# Designing a nanobody against pyridoxamine 5'-phosphate oxidase

The starting design is a nanobody that sits against strands and helices of a Chloroflexota pyridoxamine 5'-phosphate oxidase, using its CDR loops and part of its framework.

Starting design: EVQLVESGGGLVQPGGSLTLSCAASGFTFSIFRMAWYRQAPGKKRELVAFIHDNGGKYYMDSVKGRFTISRDNAKNSVYLQMNSLRAEDTAVYYCAAQGKSPSGMSWGQGTLVTVSS

Target: MTDKMPRDYKNQPPTALQRLPENTRDDTWIKDLLHRGQIARIASRFDLQLFINTSTFYFAESEKRIIFHSNIAGRVRANIEKHPEVCVEVSEFGKLLPSNVALEFSLQYRSVLVFGQAYLIEDENEKREMLHKLIAKYFGDMHIEKDYRPATDKELKRTSVYEITIESWSGKENWKDITDQSDEWTALDPKWFDFYRAKKFGE

A model of the two together, with the target as the first chain:
């Protein structure tokens, strides 16, 4: 591939074909990761100032939106009131992949980017229902009214519940068992494959 | 000027069906979230269903499986198919349009649905 001309990112959608298309994933795969993903990183802005917040989230598939909540006086609210366009990242990581050459070290990953627009949910019943679904995603073994009480009207006024209406998304995965090795260097000692297959990063 | 005109309300027996329609004008219909709200006498107006411009749909719990919202962007119209109607569905039904602005809710005049034997 010749690189004489730069890519035209001005006129490409953010979900344009990735450089390594074999790592891209279809809608079914993306939905699965959004349903089981634990943490979203939500990019927003105020004019030129970028911000990323880490949040729990709920993927409302039939509604084609992502739900999250935030402090009512927080930066996220100010940002999306000015510029509703957001980008959401959800990912998970697997095993470290060692190699006998530095450039080929890698790790297993799965990642989704979601592009859409964030809006405050203003209807009280909708807000209460979405907050409950968000709680139930992480604490679904507990029962509302039995194990904990629902939010009061006063408590609901102290938090903002947002929807991100989904416009587009892309998925990306590198989940191979072994990364590339060079034939021009001493083969990696097999103990390192065994070690990193058993290792959980950060433990 | 945003205009929303509901039609299709009427008197129906329990278990019956009605289709509500809302004709829209004065805005770019295809990029708006369209919704149906209802208000029974002495009660607050409540969200019944919405359909986003991306095709995503929401229903309140009491109408799931009985009501279907749809839109036709070529006709600038949104519909609510109401099946298995119950007495508690009796209300004035309002079409609503919400743009990308948080404060941009527009309302129709409403159409009465009465479910009575």
């Amino acid at each position: 591939m010749t690189d004489k001309m730069p890519r035209d990112y001005k006129n490409q959608p953010p979900t344009a074909l990735q450089r390594l298309p074999e790592n891209t994933r279809d809608d079914t795969w993306i939905k699965d990761l959004l349903h089981r993903g634990q943490i979203a990183r939500i990019a927003s802005r105020f004019d030129l100032q970028l911000f990323i917040n880490t949040s729990t989230f709920y993927f409302a598939e039939s509604e084609k939106r992502i739900i999250f909540h935030s402090n009512i006086a927080g930066r996220v609210r100010a940002n999306i009131e000015k510029h509703p366009e957001v980008c959401v990242e959800v990912s998970e990581f697997g095993k470290l992949l060692p190699s006998n050459v530095a450039l080929e070290f890698s790790l297993q990953y799965r990642s989704v980017l979601v592009f859409g627009q964030a809006y405050l949910i203003e209807d009280e019943n909708e807000k209460r229902e979405m907050l409950h679904k968000l709680i139930a995603k992480y604490f679904g073994d507990m029962h509302i009214e039995k194990d904990y009480r629902p939010a009061t009207d006063k408590e609901l006024k102290r938090t903002s519940v947002y929807e991100i209406t989904i416009e587009s998304w892309s998925g990306k995965e590198n989940w191979k068992d072994i990364t590339d090795q060079s034939d021009e260097w001493t083969a990696l000692d097999p103990k390192w494959f065994d070690f990193y297959r058993a290792k959980k990063f950060g433990e | 000027e945003v205009q929303l005109v509901e039609s299709g309300g009427g008197l129906v027996q329990p278990g019956g069906s009605l289709t509500l329609s809302c004709a829209a004008s004065g805005f770019t219909f295809s990029i708006f979230r369209m919704a149906w709200y209802r208000q029974a006498p002495g009660k607050k107006r409540e969200l019944v269903a919405f359909i986003h411009d991306n095709g995503g749909k929401y229903y309140m719990d009491s109408v799931k499986g009985r009501f279907t919202i749809s839109r036709d962007n070529a006709k600038n119209s949104v519909y609510l198919q109401m099946n298995s109607l119950r007495a508690e569905d009796t209300a004035v039904y309002y079409c609503a349009a919400q743009g990308k602005s948080p404060s941009g809710m527009s309302w129709g005049q409403g159409t009465l649905v009465t479910v009575s034997s």

All structures and outcomes here come from computation, not from experiment. Numbering is sequential along each chain and follows no antibody scheme.

In the binder's CDR2, F50 rests on target R65, while H52, N54, K57 and Y58 hydrogen-bond to the target. Binder R33 forms salt bridges with target E126 and E163, framework L47 leans on target E126, and CDR3 reaches target Q117 and Y119. Each trial makes replacements in the baseline, the best design so far.

## Trial 1

Q: Binder H52 hydrogen-bonds to target E163 and rests on T165; binder K100 lies against target Q117 and Y119. What follows from H to N at position 52 with K to R at position 100?

A: The pair is predicted to be strongly deleterious. No reliable pose emerges, so contacts cannot show which replacement is responsible.

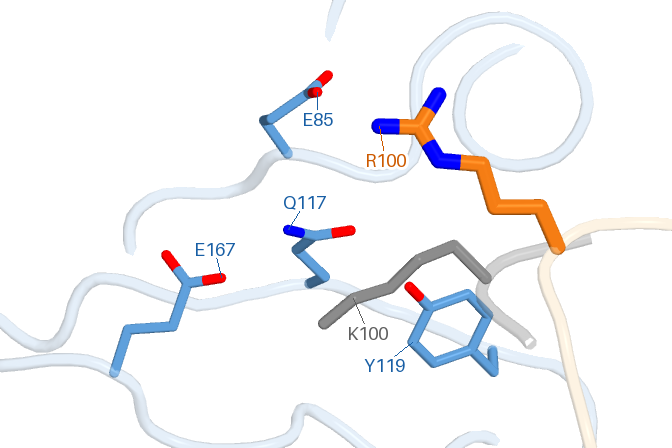
K to R at position 100, overlaid on the baseline pose, with the old side chain gray, the new one orange, and target E85, Q117, Y119 and E167 blue. In every panel, a dashed line is a polar contact in that particular model; the text counts only contacts that most of the models share.

## Trial 2

Q: Q98, in CDR3, has no consistent target contact. What does Q to R at position 98 do?

A: It is predicted to stabilize the complex and enters the baseline. R98 lies against target Y119 and forms a salt bridge with E163, suggesting that arginine's length and charge suit this aromatic and acidic patch. Elsewhere, binder R33 loses its bridge to target E126, while binder L47 gains a backbone hydrogen bond to target D123.

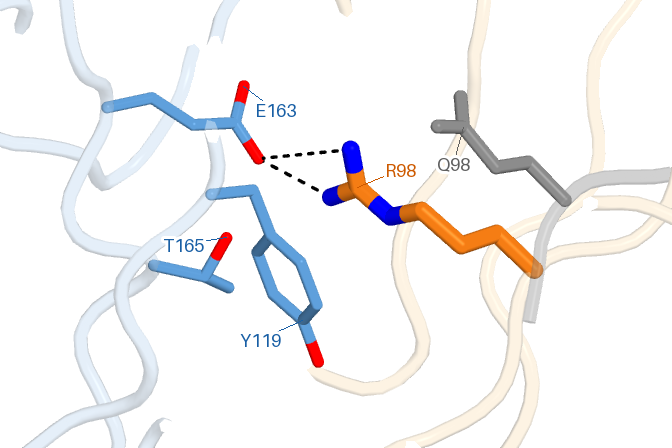
Q to R at position 98, with target Y119, E163 and T165.

## Trial 3

Q: G56, in CDR2, grazes target S62, E63 and K64. How does G to Y at position 56 fare?

A: It is predicted to destabilize the complex greatly, leaving no convincing pose. The loop may lack room for a side chain here, or need a backbone shape that favors glycine.

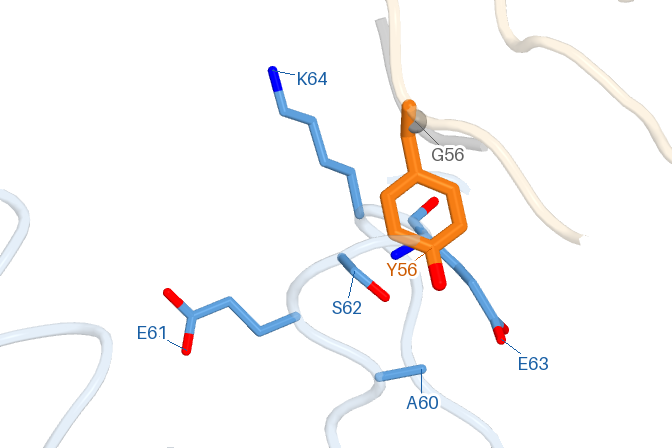
G to Y at position 56, overlaid on the baseline pose near target S62, E63 and K64.

## Trial 4

Q: Binder R98 engages target Y119 and E163, and binder P102 rests on target E81. What comes of R to I at position 98 with P to R at position 102?

A: The predicted effect is severely deleterious, with no dependable pose. Isoleucine cannot keep the salt bridge, and losing proline may loosen CDR3; either could contribute.

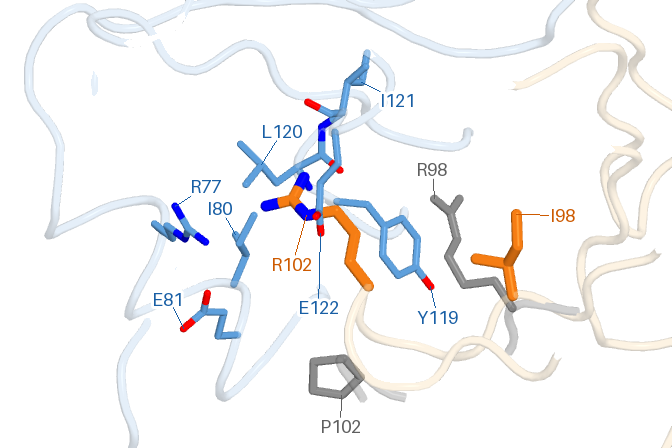
R to I at position 98 and P to R at position 102, overlaid on the baseline pose near target R77, E81 and Y119.

## Trial 5

Q: Binder K57 shares a backbone hydrogen bond with target S62, and binder K100 now pairs with target E167. What about K to I at position 57 with K to P at position 100?

A: Together they are predicted to be beneficial, and both carry forward. I57 keeps the backbone bond, P100 only brushes target Y119, and binder D61 gains a backbone hydrogen bond to target E129. Proline may stiffen CDR3 helpfully, but neither replacement is tested alone.

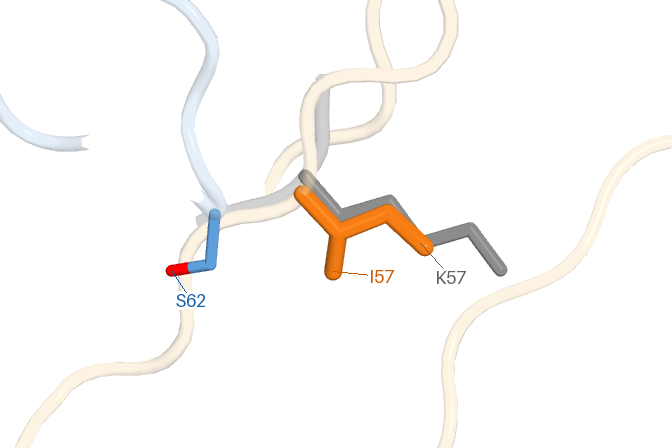
K to I at position 57, with target S62.

## Trial 6

Q: In CDR3, S101 sits against target P84 and Y119, while M105 has no lasting contact. How do S to E at position 101 and M to I at position 105 fare?

A: They are predicted to destabilize the complex sharply, and the binder's placement becomes uncertain. Glutamate may be too large or too charged for serine's spot, though position 105 could also matter.

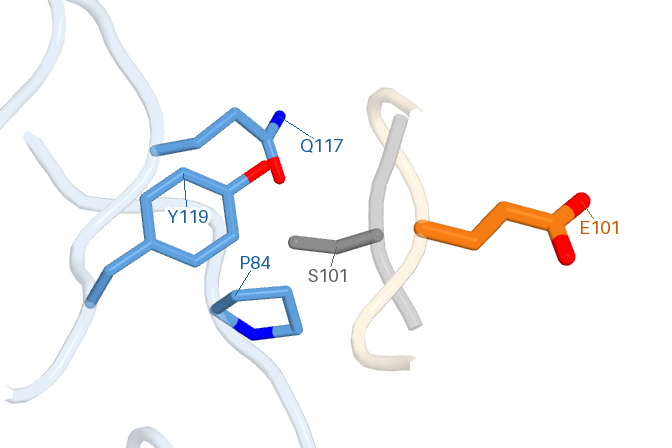
S to E at position 101, overlaid on the baseline pose near target P84, Q117 and Y119.

## Trial 7

Q: In CDR2, G55 skims target K64, G56 skims S62 through K64, I57 bonds to S62, and Y59 brushes E129. What follows from G to Q at position 55, G to A at position 56, I to N at position 57 and Y to K at position 59?

A: The set is predicted to be highly deleterious and gives no trustworthy pose. Losing both glycines may distort the loop, although the causes cannot be separated.

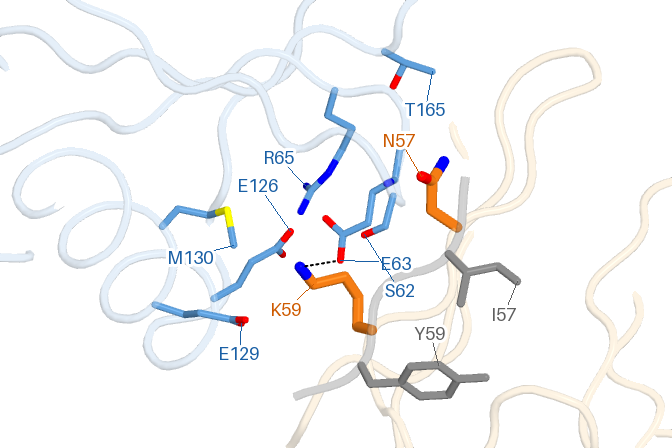
I to N at position 57 and Y to K at position 59, with target S62, E63, E126 and E129.

## Trial 8

Q: Binder R33 now only grazes target E163, H52 rests on T165, and G56 skims S62 through K64. Binder Y58 lies against target E63 and E126 and hydrogen-bonds to E129. What results from R to E at position 33, H to N at position 52, G to T at position 56 and Y to R at position 58?

A: A large destabilization is predicted, without a reliable pose. Possible causes include the lost glycine, the lost tyrosine contacts and repulsion between binder E33 and target E163.

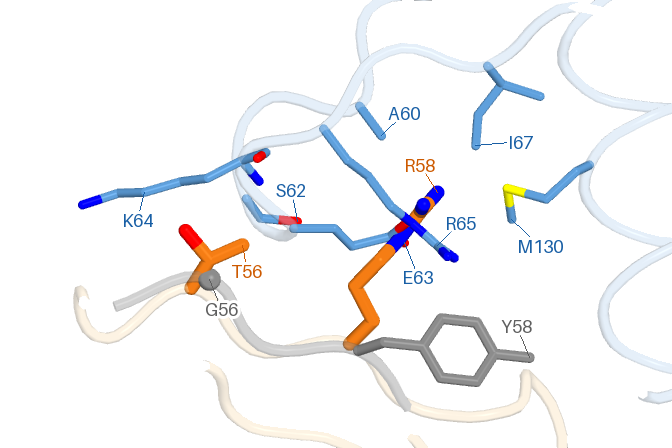
G to T at position 56 and Y to R at position 58, overlaid on the baseline pose near target S62, E63 and R65.

## Trial 9

Q: Binder G55, G56 and I57 lie along target S62 through K64, and binder Y59 brushes target E129. What about G to Y at position 55, G to E at position 56, I to N at position 57 and Y to A at position 59?

A: This combination is predicted to be strongly deleterious, and no clear pose forms. Side chains in place of the glycines may crowd the loop, with glutamate perhaps also repelled by target E63.

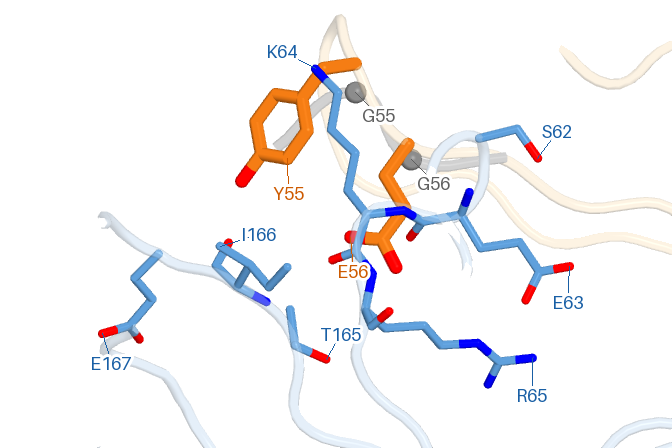
G to Y at position 55 and G to E at position 56, overlaid on the baseline pose near target S62, E63 and K64.

## Trial 10

Q: Binder R98 contacts target Y119 and E163 and now also hydrogen-bonds to T165. What does R to Y at position 98 do?

A: This single replacement is predicted to destabilize the complex severely, leaving the pose unresolved. Tyrosine offers packing but no positive charge, so the salt bridge probably matters.

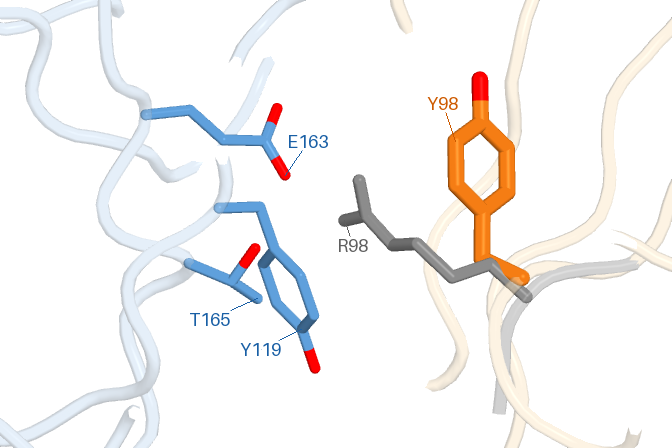
R to Y at position 98, overlaid on the baseline pose near target Y119, E163 and T165.

## Trial 11

Q: Binder G55 and G56 lightly touch target K64, with G56 also near S62 and E63. How do G to A at position 55 and G to F at position 56 fare?

A: They are predicted to be highly deleterious, with no credible pose. Every variant lacking G56 behaves this way, consistent with a need for glycine there.

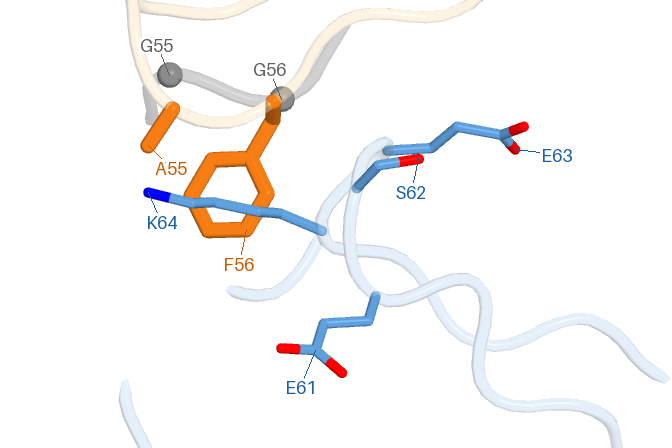
G to A at position 55 and G to F at position 56, overlaid on the baseline pose near target E61 through K64.

## Trial 12

Q: Binder H52 rests on target T165, and binder S101 on target P84 and Y119. What comes of H to N at position 52 with S to G at position 101?

A: The pair is predicted to be roughly neutral, so the baseline stays. The G101 backbone hydrogen-bonds to target Q117 and Y119, binder R33 regains its bridge to target E163, and binder P102 meets target P84. N52 only grazes target E63 and T165, which may offset those gains.

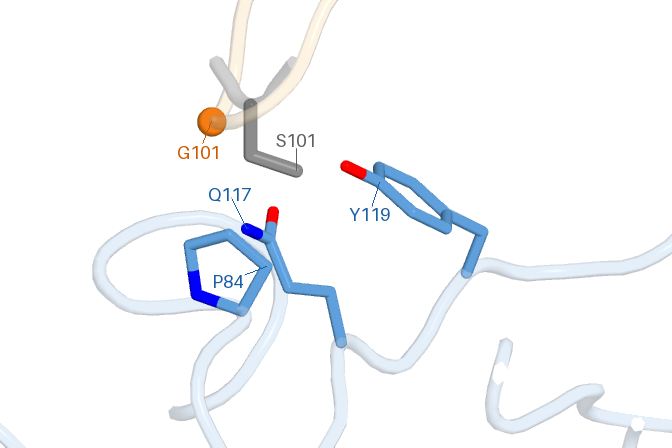
S to G at position 101, with target P84, Q117 and Y119.

## Trial 13

Q: Binder N54 hydrogen-bonds to the backbone of target K64 and I166. Binder H52 rests on target T165, G56 skims S62 through K64, and G99 brushes Y119. What follows from H to Q at position 52, N to Q at position 54, G to E at position 56 and G to W at position 99?

A: The four are predicted to destabilize the complex greatly, and no dependable pose remains. Losing G56 might suffice, and the longer Q54 may also misplace its hydrogen-bonding amide.

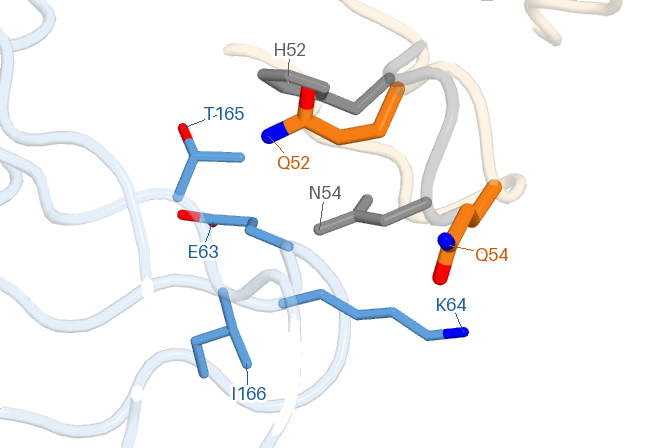
H to Q at position 52 and N to Q at position 54, overlaid on the baseline pose near target E63, K64, T165 and I166.

## Trial 14

Q: Binder N54 bonds to target K64 and I166, and binder R98 engages target Y119, E163 and T165. What about N to D at position 54 with R to Y at position 98?

A: A strongly deleterious effect is predicted, with no settled pose. Y98 does this alone in trial 10, so little can be inferred about D54.

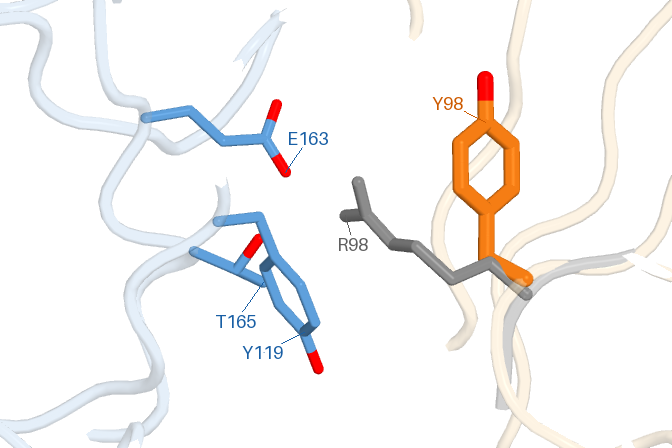
R to Y at position 98, overlaid on the baseline pose beside target Y119, E163 and T165.

## Trial 15

Q: Binder H52 contacts target T165 and binder S101 contacts target P84 and Y119, while binder D53 and S103 lack regular partners. What results from H to N at position 52, D to P at position 53, S to G at position 101 and S to N at position 103?

A: The set is predicted to stabilize the complex and becomes the baseline. The gains of trial 12 recur, and N52 now rests on target T165 and hydrogen-bonds to the E63 backbone. Target E129 trades its bond with binder D61 for a salt bridge with binder K64. Only P53 and N103 distinguish this design from trial 12. Neither holds a target contact, so one or both may help by shaping the loops.

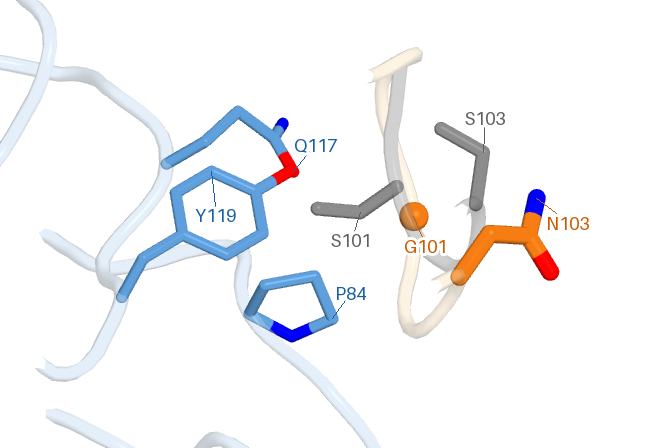
S to G at position 101 and S to N at position 103, with target P84, Q117 and Y119.

## Trial 16

Q: Binder N52 contacts target E63 and T165, binder G101 bonds to target Q117 and Y119, and binder F32 and M105 make no lasting contact. How do F to Y at position 32, N to L at position 52, G to E at position 101 and M to I at position 105 fare?

A: They are predicted to be severely deleterious. L52 merely skims target E63, K64 and T165, while Y32, E101 and I105 have no consistent partners. Binder P102 also leaves target P84. The lost hydrogen bonds at positions 52 and 101 are plausible causes, though neither is isolated.

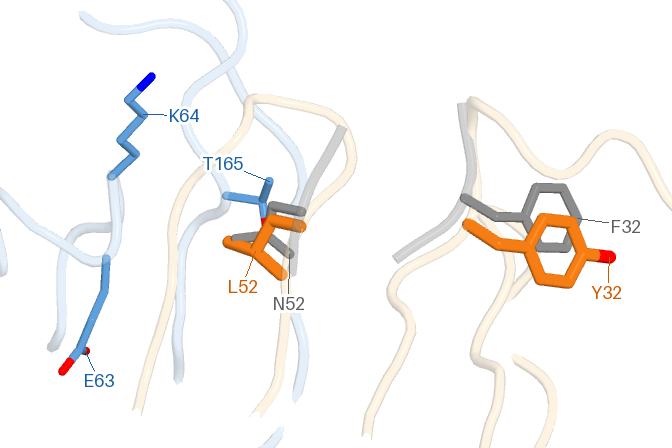
N to L at position 52 and F to Y at position 32, with target E63, K64 and T165.

## What the target wants from a binder

The best design comes from trial 15 and also carries the replacements of trials 2 and 5. Its complex is confidently modelled and predicted to be far more stable than the starting one.

Final design: EVQLVESGGGLVQPGGSLTLSCAASGFTFSIFRMAWYRQAPGKKRELVAFINPNGGIYYMDSVKGRFTISRDNAKNSVYLQMNSLRAEDTAVYYCAARGPGPNGMSWGQGTLVTVSS

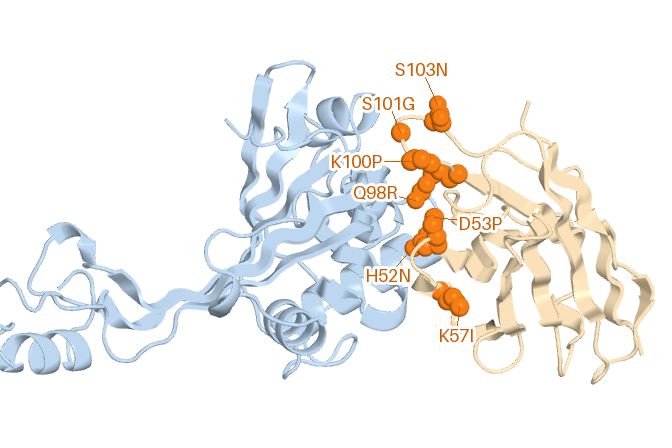
The final complex, with the target pale blue, the binder pale orange and side chains that differ from the start as orange spheres.

In CDR3, the predictions favor arginine at position 98, spanning target Y119 and E163. They also favor a small residue at 101, where glycine's backbone reaches target Q117 and Y119, flanked in the best design by prolines.

In CDR2, they favor glycine at 56 and polar side chains at 52 and 54, where asparagines bond to the target's backbone. Aromatic F50 and Y58 cover target R65, E63 and E126. Binder R33 pairs with target E163, and framework K44, E46 and L47 meet target D123 through E126, although none of these supporting residues is tested alone.

The predictions argue most clearly against replacing binder G56 or R98. Glutamate at 101 also looks worth avoiding, though it appears only alongside isoleucine at 105.